Engineer: The target is the YjcQ protein from Eubacteriales: MATDIKQQVLQAIYAEYQKELPNMGEITSKKLQIEEQIFLAALMKLQNEKLIQGVFWSPAETMDIRRVRVLNRDNLFLTKEGVQYMENHSG

The starting nanobody, numbered sequentially along its chain, is: QVQLVESGGGLVQAGGSLRLSCAASGIDLSDFRTAWYRQDPGKQRALVARILLETLARYDDSVKGRFTISRDNAKNTVHLQMNSLKPEDTAVYYCNAMDFRSMTSYWGQGTQVTVSS

Structure prediction before any mutation:
Amino acid sequence: MATDIKQQVLQAIYAEYQKELPNMGEITSKKLQIEEQIFLAALMKLQNEKLIQGVFWSPAETMDIRRVRVLNRDNLFLTKEGVQYMENHSG
Amino acid sequence: QVQLVESGGGLVQAGGSLRLSCAASGIDLSDFRTAWYRQDPGKQRALVARILLETLARYDDSVKGRFTISRDNAKNTVHLQMNSLKPEDTAVYYCNAMDFRSMTSYWGQGTQVTVSS
Repeated sequence: MATDIKQQVLQAIYAEYQKELPNMGEITSKKLQIEEQIFLAALMKLQNEKLIQGVFWSPAETMDIRRVRVLNRDNLFLTKEGVQYMENHSG
Repeated sequence: QVQLVESGGGLVQAGGSLRLSCAASGIDLSDFRTAWYRQDPGKQRALVARILLETLARYDDSVKGRFTISRDNAKNTVHLQMNSLKPEDTAVYYCNAMDFRSMTSYWGQGTQVTVSS
């Protein structure tokens, strides 16, 4: 199920780009019905794989494996690699 | 300076075909979401066709099977092949390119398509 959650989050981001005016603020744990820590871990995996960028994690607890905290994601965007990944795996 | 220039519009009889072209400068269209929109007098622009990168195109239901969007990366152009044209296809058609990072959109000046019955 972990790979399903990462894919679910990436799919939601990709679908937002299909809208006239994309808004990454619509991509939240609440709207996707995913537990917050699982959602944030999915974002971290996506960013580490370079499928998204623009998420900044809390520096104070930087390697706190038990809790992930987002400092800022206002500039979250789907990378060209993320688009290509989705187009190769959606078809 | 980014510039999108549409061409290929004009007057055509119903059942005919047109090929719209959009030439870009100042950006590489292969790095952008590219699309064709239409605008009817007094209305907001509406999506006709869109490509995110290379392979998956999305079409408004009213044009599926009749219109084809394509991109020529070597010429840095995007095209809309419009077949089996109907009078209701009459509109100004706009080329659009959106930057994936900033979500900034660039627009052309539009090209008129008029389909007579």

Analyst: Every structure and binding effect discussed here is computed, not measured.

Engineer: The first round changes the binder's R to E at position 33 and M to F at position 98. R33 hydrogen-bonds to the backbone of target Y17, K19 and E20, while M98 rests against target Y17 and P22. What happens?

Analyst: The variant comes out far behind in the prediction, with no reliable placement. Glutamate cannot donate arginine's hydrogen bonds, a plausible cause, though F98 may contribute.

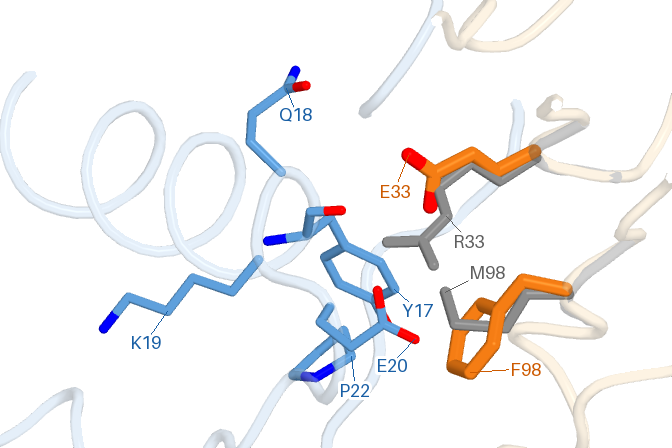
R to E at 33 and M to F at 98, overlaid on the earlier pose near target Y17, K19, E20 and P22, with old side chains gray, new ones orange and target residues blue. Each close-up shows one of several predicted models, with close polar atoms joined by dashes; only those that persist from model to model count as bonds in the text.

Engineer: What about R to T at position 50, L to Y at 53 and R to M at 101? On the target, R50 bonds to Q18's backbone, L53 contacts K80, V83, Q84 and E87, and R101 meets F77.

Analyst: It is about level by the score, so the baseline stays. T50 only grazes target Q18, Y53 lies against T79, K80 and V83, and M101 keeps F77. New framework bonds to target E20 may offset those lost.

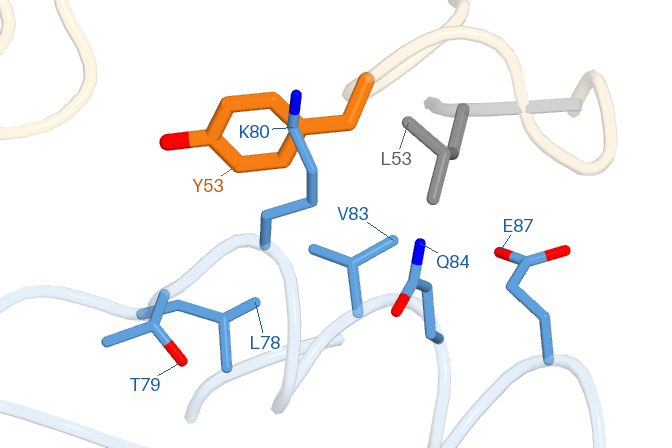
L to Y at 53, beside target T79, K80 and V83.

Engineer: And L to I at position 53 alone, where leucine meets that same target helix?

Analyst: By the model, it is about as likely to bind, and is not kept. I53 retains only target K80, suggesting leucine's other contacts are dispensable or offset by gains elsewhere.

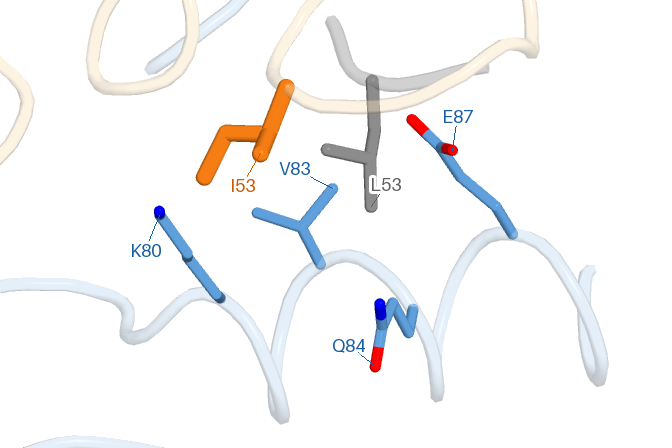
L to I at 53, with target K80, V83, Q84 and E87.

Engineer: Next come L to G at position 53, A to I at 57 and M to F at 103. L53 has those helix contacts, A57 has no stable partner, and M103 touches target Y17, P22 and M24.

Analyst: This comes out ahead in the prediction and becomes the baseline. G53 skims target V83 and E87, I57 stays unengaged, and binder R50 gains a salt bridge to target E20. F103 keeps methionine's partners and may fit them more snugly, but this round cannot apportion credit.

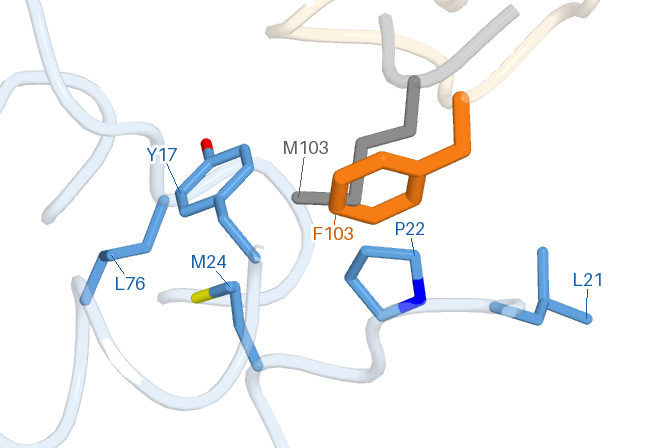
M to F at 103, among target Y17, P22 and M24.

Engineer: How about F to W at position 100 and R to Y at 101? F100 touches target Y17 and V83, its backbone bonding to Y17, and R101 lies against target F77.

Analyst: The pair is far inferior by the score, and no dependable pose emerges. Bulkier rings may crowd this part of CDR3, though either could be responsible.

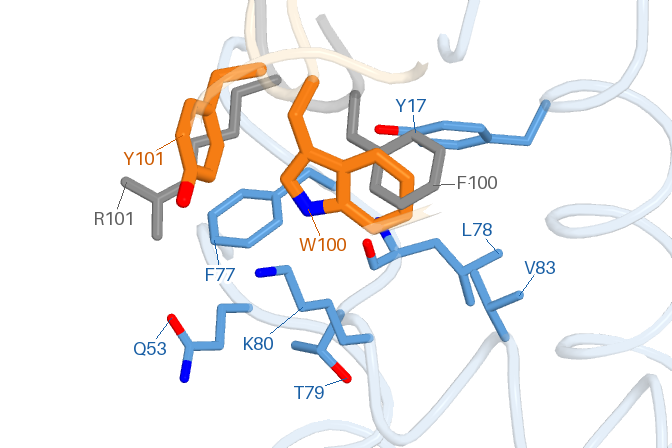
F to W at 100 and R to Y at 101, near target Y17, F77 and V83.

Engineer: Take R to Y at position 33 with L to F at 56. R33 holds the target backbone around K19, and L56 contacts target Y14, M86 and E87.

Analyst: The model finds this much less likely to bind and cannot place it convincingly. Losing R33's hydrogen bonds is again a suspect, but again another substitution comes with it.

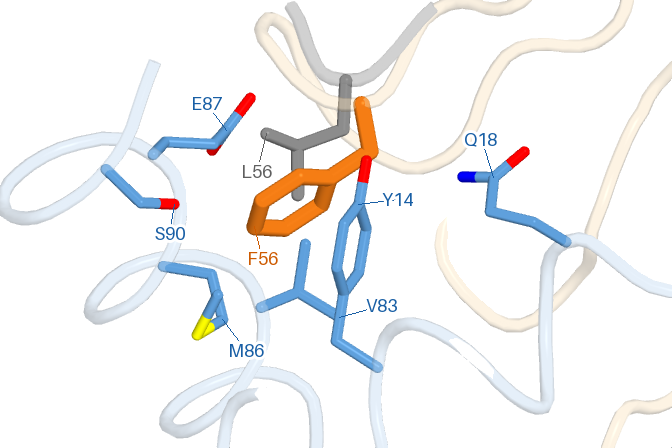
L to F at 56, overlaid on the earlier pose near target Y14, M86 and E87.

Engineer: What does R to F at position 50 do? The arginine lies along target Q18, bonds to its backbone and pairs with target E20.

Analyst: It comes out behind in the prediction. F50 still touches Q18, but both polar links vanish, and binder Y37 loses E20 too. A ring probably suits this polar patch less well.

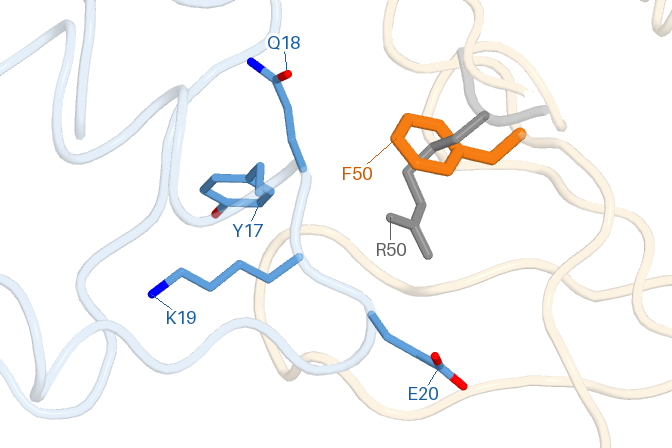
R to F at 50, beside target Q18 and E20.

Engineer: And M to R at position 98, where methionine rests on target P22?

Analyst: By the score, it is far inferior. R98 keeps P22 and bonds to the backbone of target Y17 and K19, but the binder shifts: its R33 loses the bond to Y17, and its S30 and D31 lose target K80. The new arginine may compete with R33 for the same backbone oxygens.

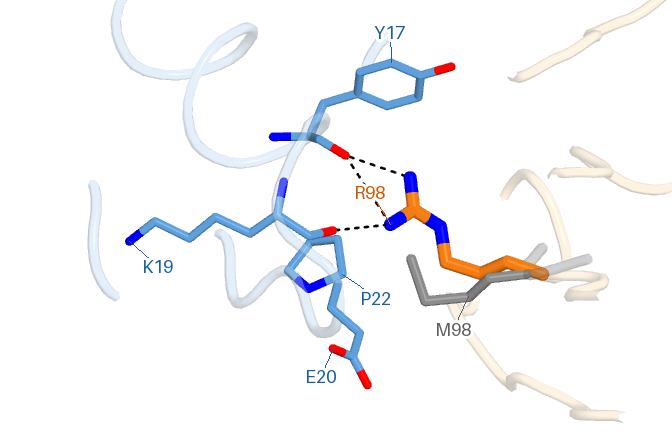
M to R at 98, with target Y17, K19 and P22.

Engineer: This round has L to N at position 56 and R to K at 58. L56 sits against target Y14, M86 and E87, while R58 brushes target Q18.

Analyst: The result is more likely to bind, by the model, and both substitutions join the baseline. N56 hydrogen-bonds to target Y14 and Q18, while K58 has no lasting contact. The amide's bonds plausibly outweigh binder R50's lost links to Q18 and E20, although N56 is not tested alone.

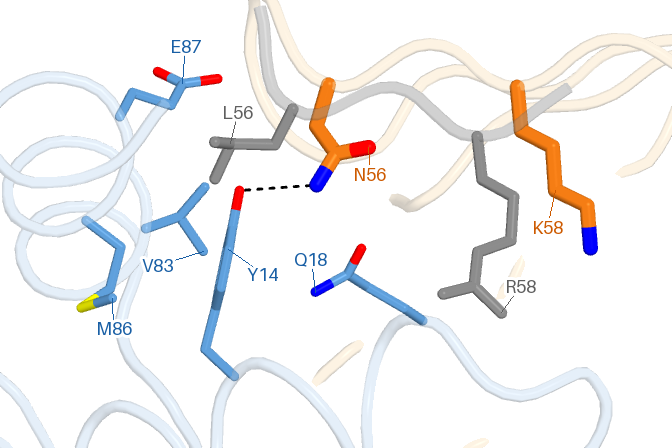
L to N at 56 and R to K at 58, near target Y14 and Q18.

Engineer: What of D to R at position 31 and F to I at 100? D31 forms a salt bridge with target K80, and F100 contacts target Y17 and V83.

Analyst: They fall far behind in the prediction, leaving the pose uncertain. Arginine could repel K80, and isoleucine's branch near the backbone could disturb the bond to Y17.

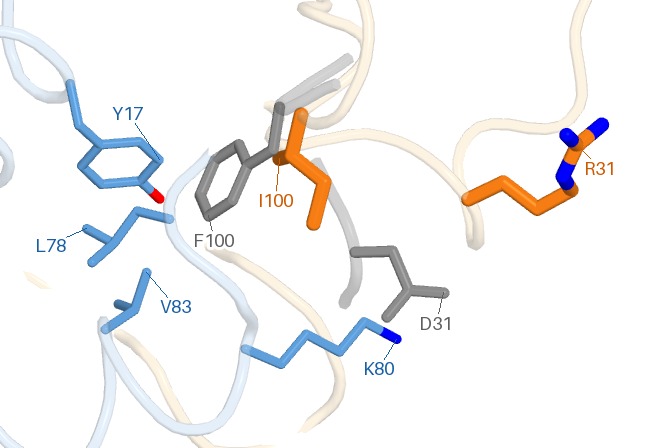
D to R at 31 and F to I at 100, with target Y17, K80 and V83.

Engineer: And S to T at position 102, which has no regular target contact?

Analyst: It is essentially tied by the score, so serine stays. Threonine finds no partner either, which probably explains the indifference.

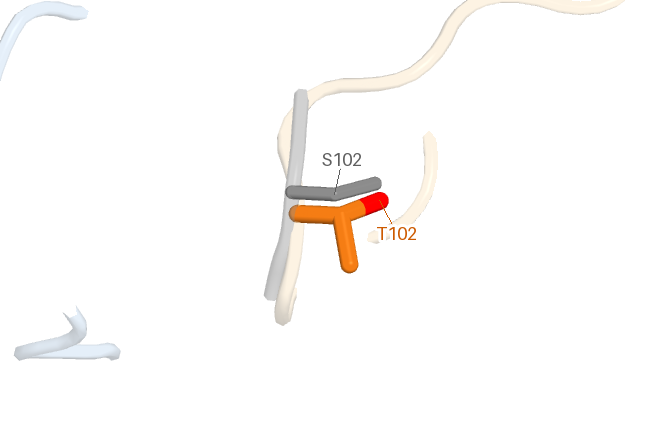
S to T at 102, with no target residue close enough to draw.

Engineer: Consider R to Q at position 50. In this baseline, arginine only grazes target Q18.

Analyst: That design is much less likely to bind, by the model. Q50 also grazes Q18, but binder L52 loses its contact there, N56 its bond to Q18, and S30 its bond to target K80. Position 50's own contacts don't explain the drop, so the effect may be indirect.

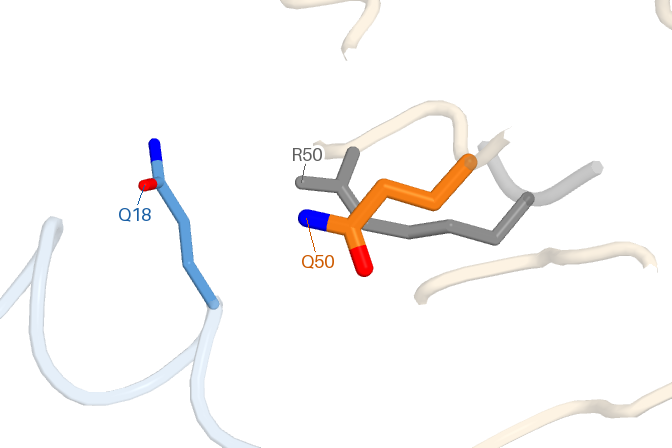
R to Q at 50, beside target Q18.

Engineer: Now L to Y at position 52, M to W at 98 and R to F at 101. On the target, L52 touches Y14, Y17 and Q18, M98 touches P22, and R101 touches F77.

Analyst: The trio is greatly inferior by the score, without a trustworthy pose. The aromatic rings may not fit, but none can be singled out.

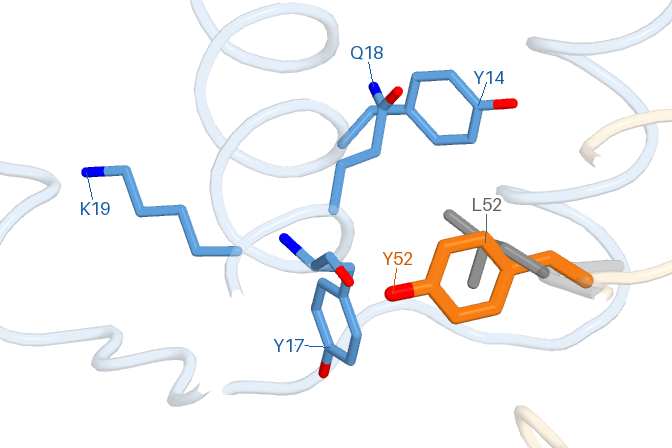
L to Y at 52, overlaid on the earlier pose near target Y14, Y17 and Q18.

Engineer: What about F to L at position 100, where the ring meets target Y17 and V83?

Analyst: Leucine comes out ahead in the prediction and enters the baseline. It gives up V83 but keeps the contact and backbone bond with Y17. Binder R50 regains its links to target Q18 and E20, and binder Y37 leans on E20 again. A smaller side chain, branched farther out than isoleucine's, may let the interface settle.

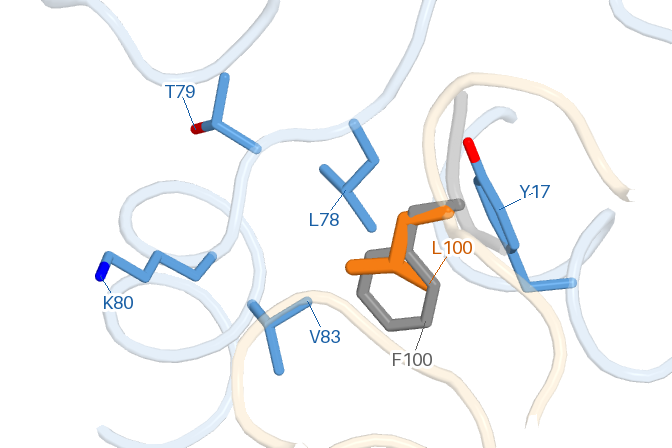
F to L at 100, near target Y17 and V83.

Engineer: Next are N to D at position 56, K to R at 58 and F to Y at 103. N56 touches target Y14 and bonds to Q18, K58 skims Q18, and F103 covers target Y17, L21, P22 and M24.

Analyst: Binding is far less likely, by the model, and no placement is convincing. A charge replacing the amide, or a hydroxyl in a greasy patch, could each be costly.

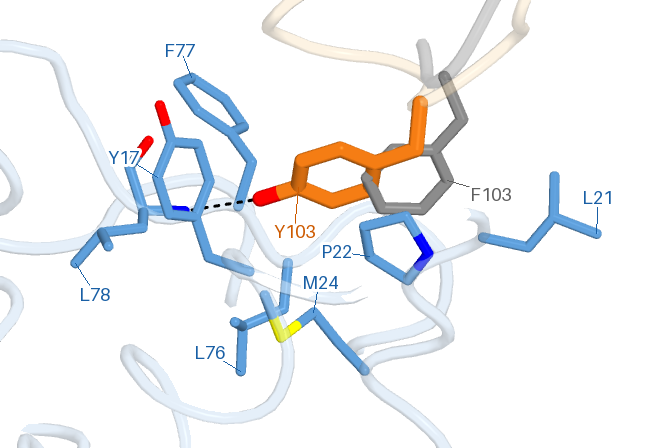
F to Y at 103, among target Y17, L21, P22 and M24.

Engineer: And N to I at position 56 with K to Q at 58, both starting beside target Q18?

Analyst: This lands far behind in the prediction, with no reliable pose. Isoleucine's side chain cannot hydrogen-bond, which may matter, but leucine is tolerated here earlier, so shape or Q58 may also count.

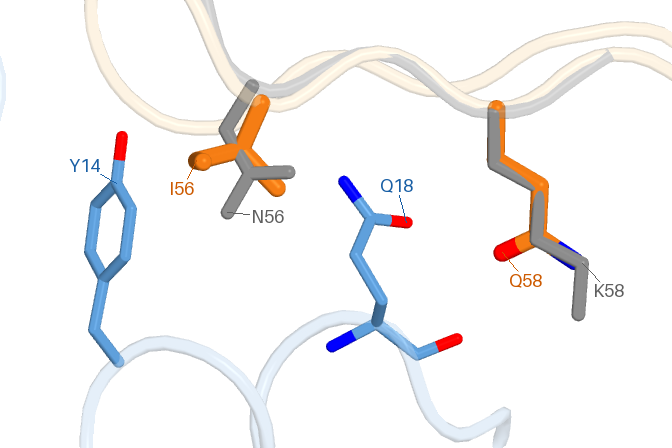
N to I at 56 and K to Q at 58, overlaid on the earlier pose near target Y14 and Q18.

Engineer: What does F to M at position 103 do alone? The ring contacts target Y17, L21, P22 and M24.

Analyst: Methionine is inferior by the score. It reaches Y17 and P22 but loses L21 and M24. This isolates a benefit of phenylalanine, probably its fuller coverage of the hydrophobic patch.

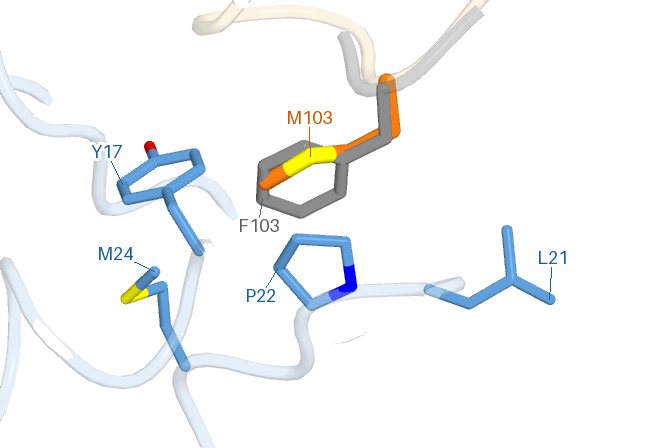
F to M at 103, with target Y17, L21, P22 and M24.

Engineer: And R to P at position 101, where arginine lies against target F77?

Analyst: Proline leaves the design much less likely to bind, by the model, and its pose unresolved. Since methionine keeps the F77 contact in an earlier round, lost reach or a constrained loop seems a likelier cause than lost charge.

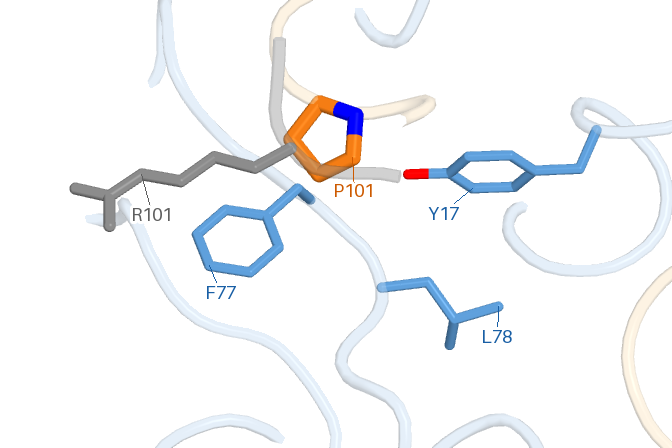
R to P at 101, overlaid on the earlier pose near target Y17 and F77.

Engineer: How about D to F at position 28 and L to F at 100? D28 brushes target K80, and L100 touches and bonds to target Y17.

Analyst: The pair comes out behind in the prediction. F28 has no stable partner. F100 recovers target V83, but target E20 loses its packing with binder Y37 and its salt bridge with R50. That mirrors the earlier single substitution, pointing to position 100 without clearing F28.

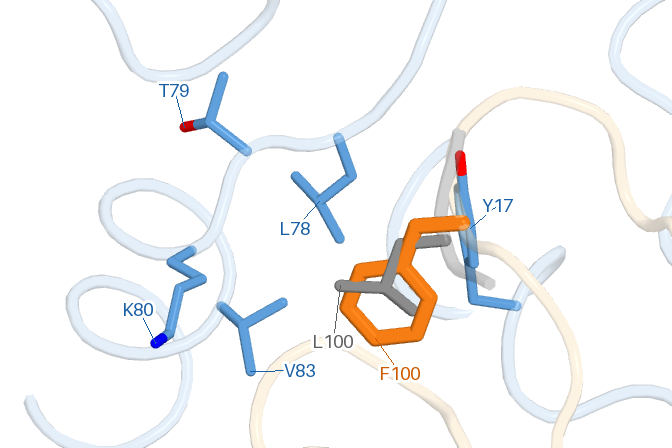
L to F at 100, near target Y17 and V83.

Engineer: Which design is best overall?

Analyst: The baseline from round fourteen, carrying G53, N56, I57, K58, L100 and F103. It is far superior to the start by the score, with moderate confidence in its predicted interface. Its sequence is: QVQLVESGGGLVQAGGSLRLSCAASGIDLSDFRTAWYRQDPGKQRALVARILGETNIKYDDSVKGRFTISRDNAKNTVHLQMNSLKPEDTAVYYCNAMDLRSFTSYWGQGTQVTVSS

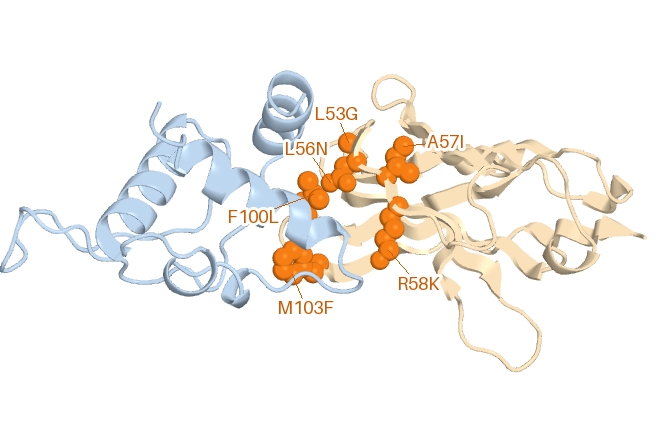
The whole final complex, target pale blue and binder pale orange, with side chains that differ from the start as orange spheres.

Engineer: So what does this target want from a binder?

Analyst: The predictions favor hydrogen-bond donors facing the target's stretch from Y17 to E20. Binder R33 engages its backbone, R50 reaches Q18 and E20, Y37 meets E20, and N56 offers Q18 a neutral amide. Of these, only R50 is backed by single substitutions.

Around that polar core, they favor well-sized hydrophobic side chains: phenylalanine at binder position 103 over target Y17, L21, P22 and M24, and leucine rather than phenylalanine at 100. Binder L52 and M98 add contacts with target Y17, and a long side chain at 101 reaches target F77. Binder positions 53 and 102 appear tolerant.

The predictions disfavor arginine at 98, proline at 101, and glutamine or phenylalanine at 50. Less certainly, because those substitutions come in groups, they disfavor replacing R33 or N56, or adding several bulky rings at once.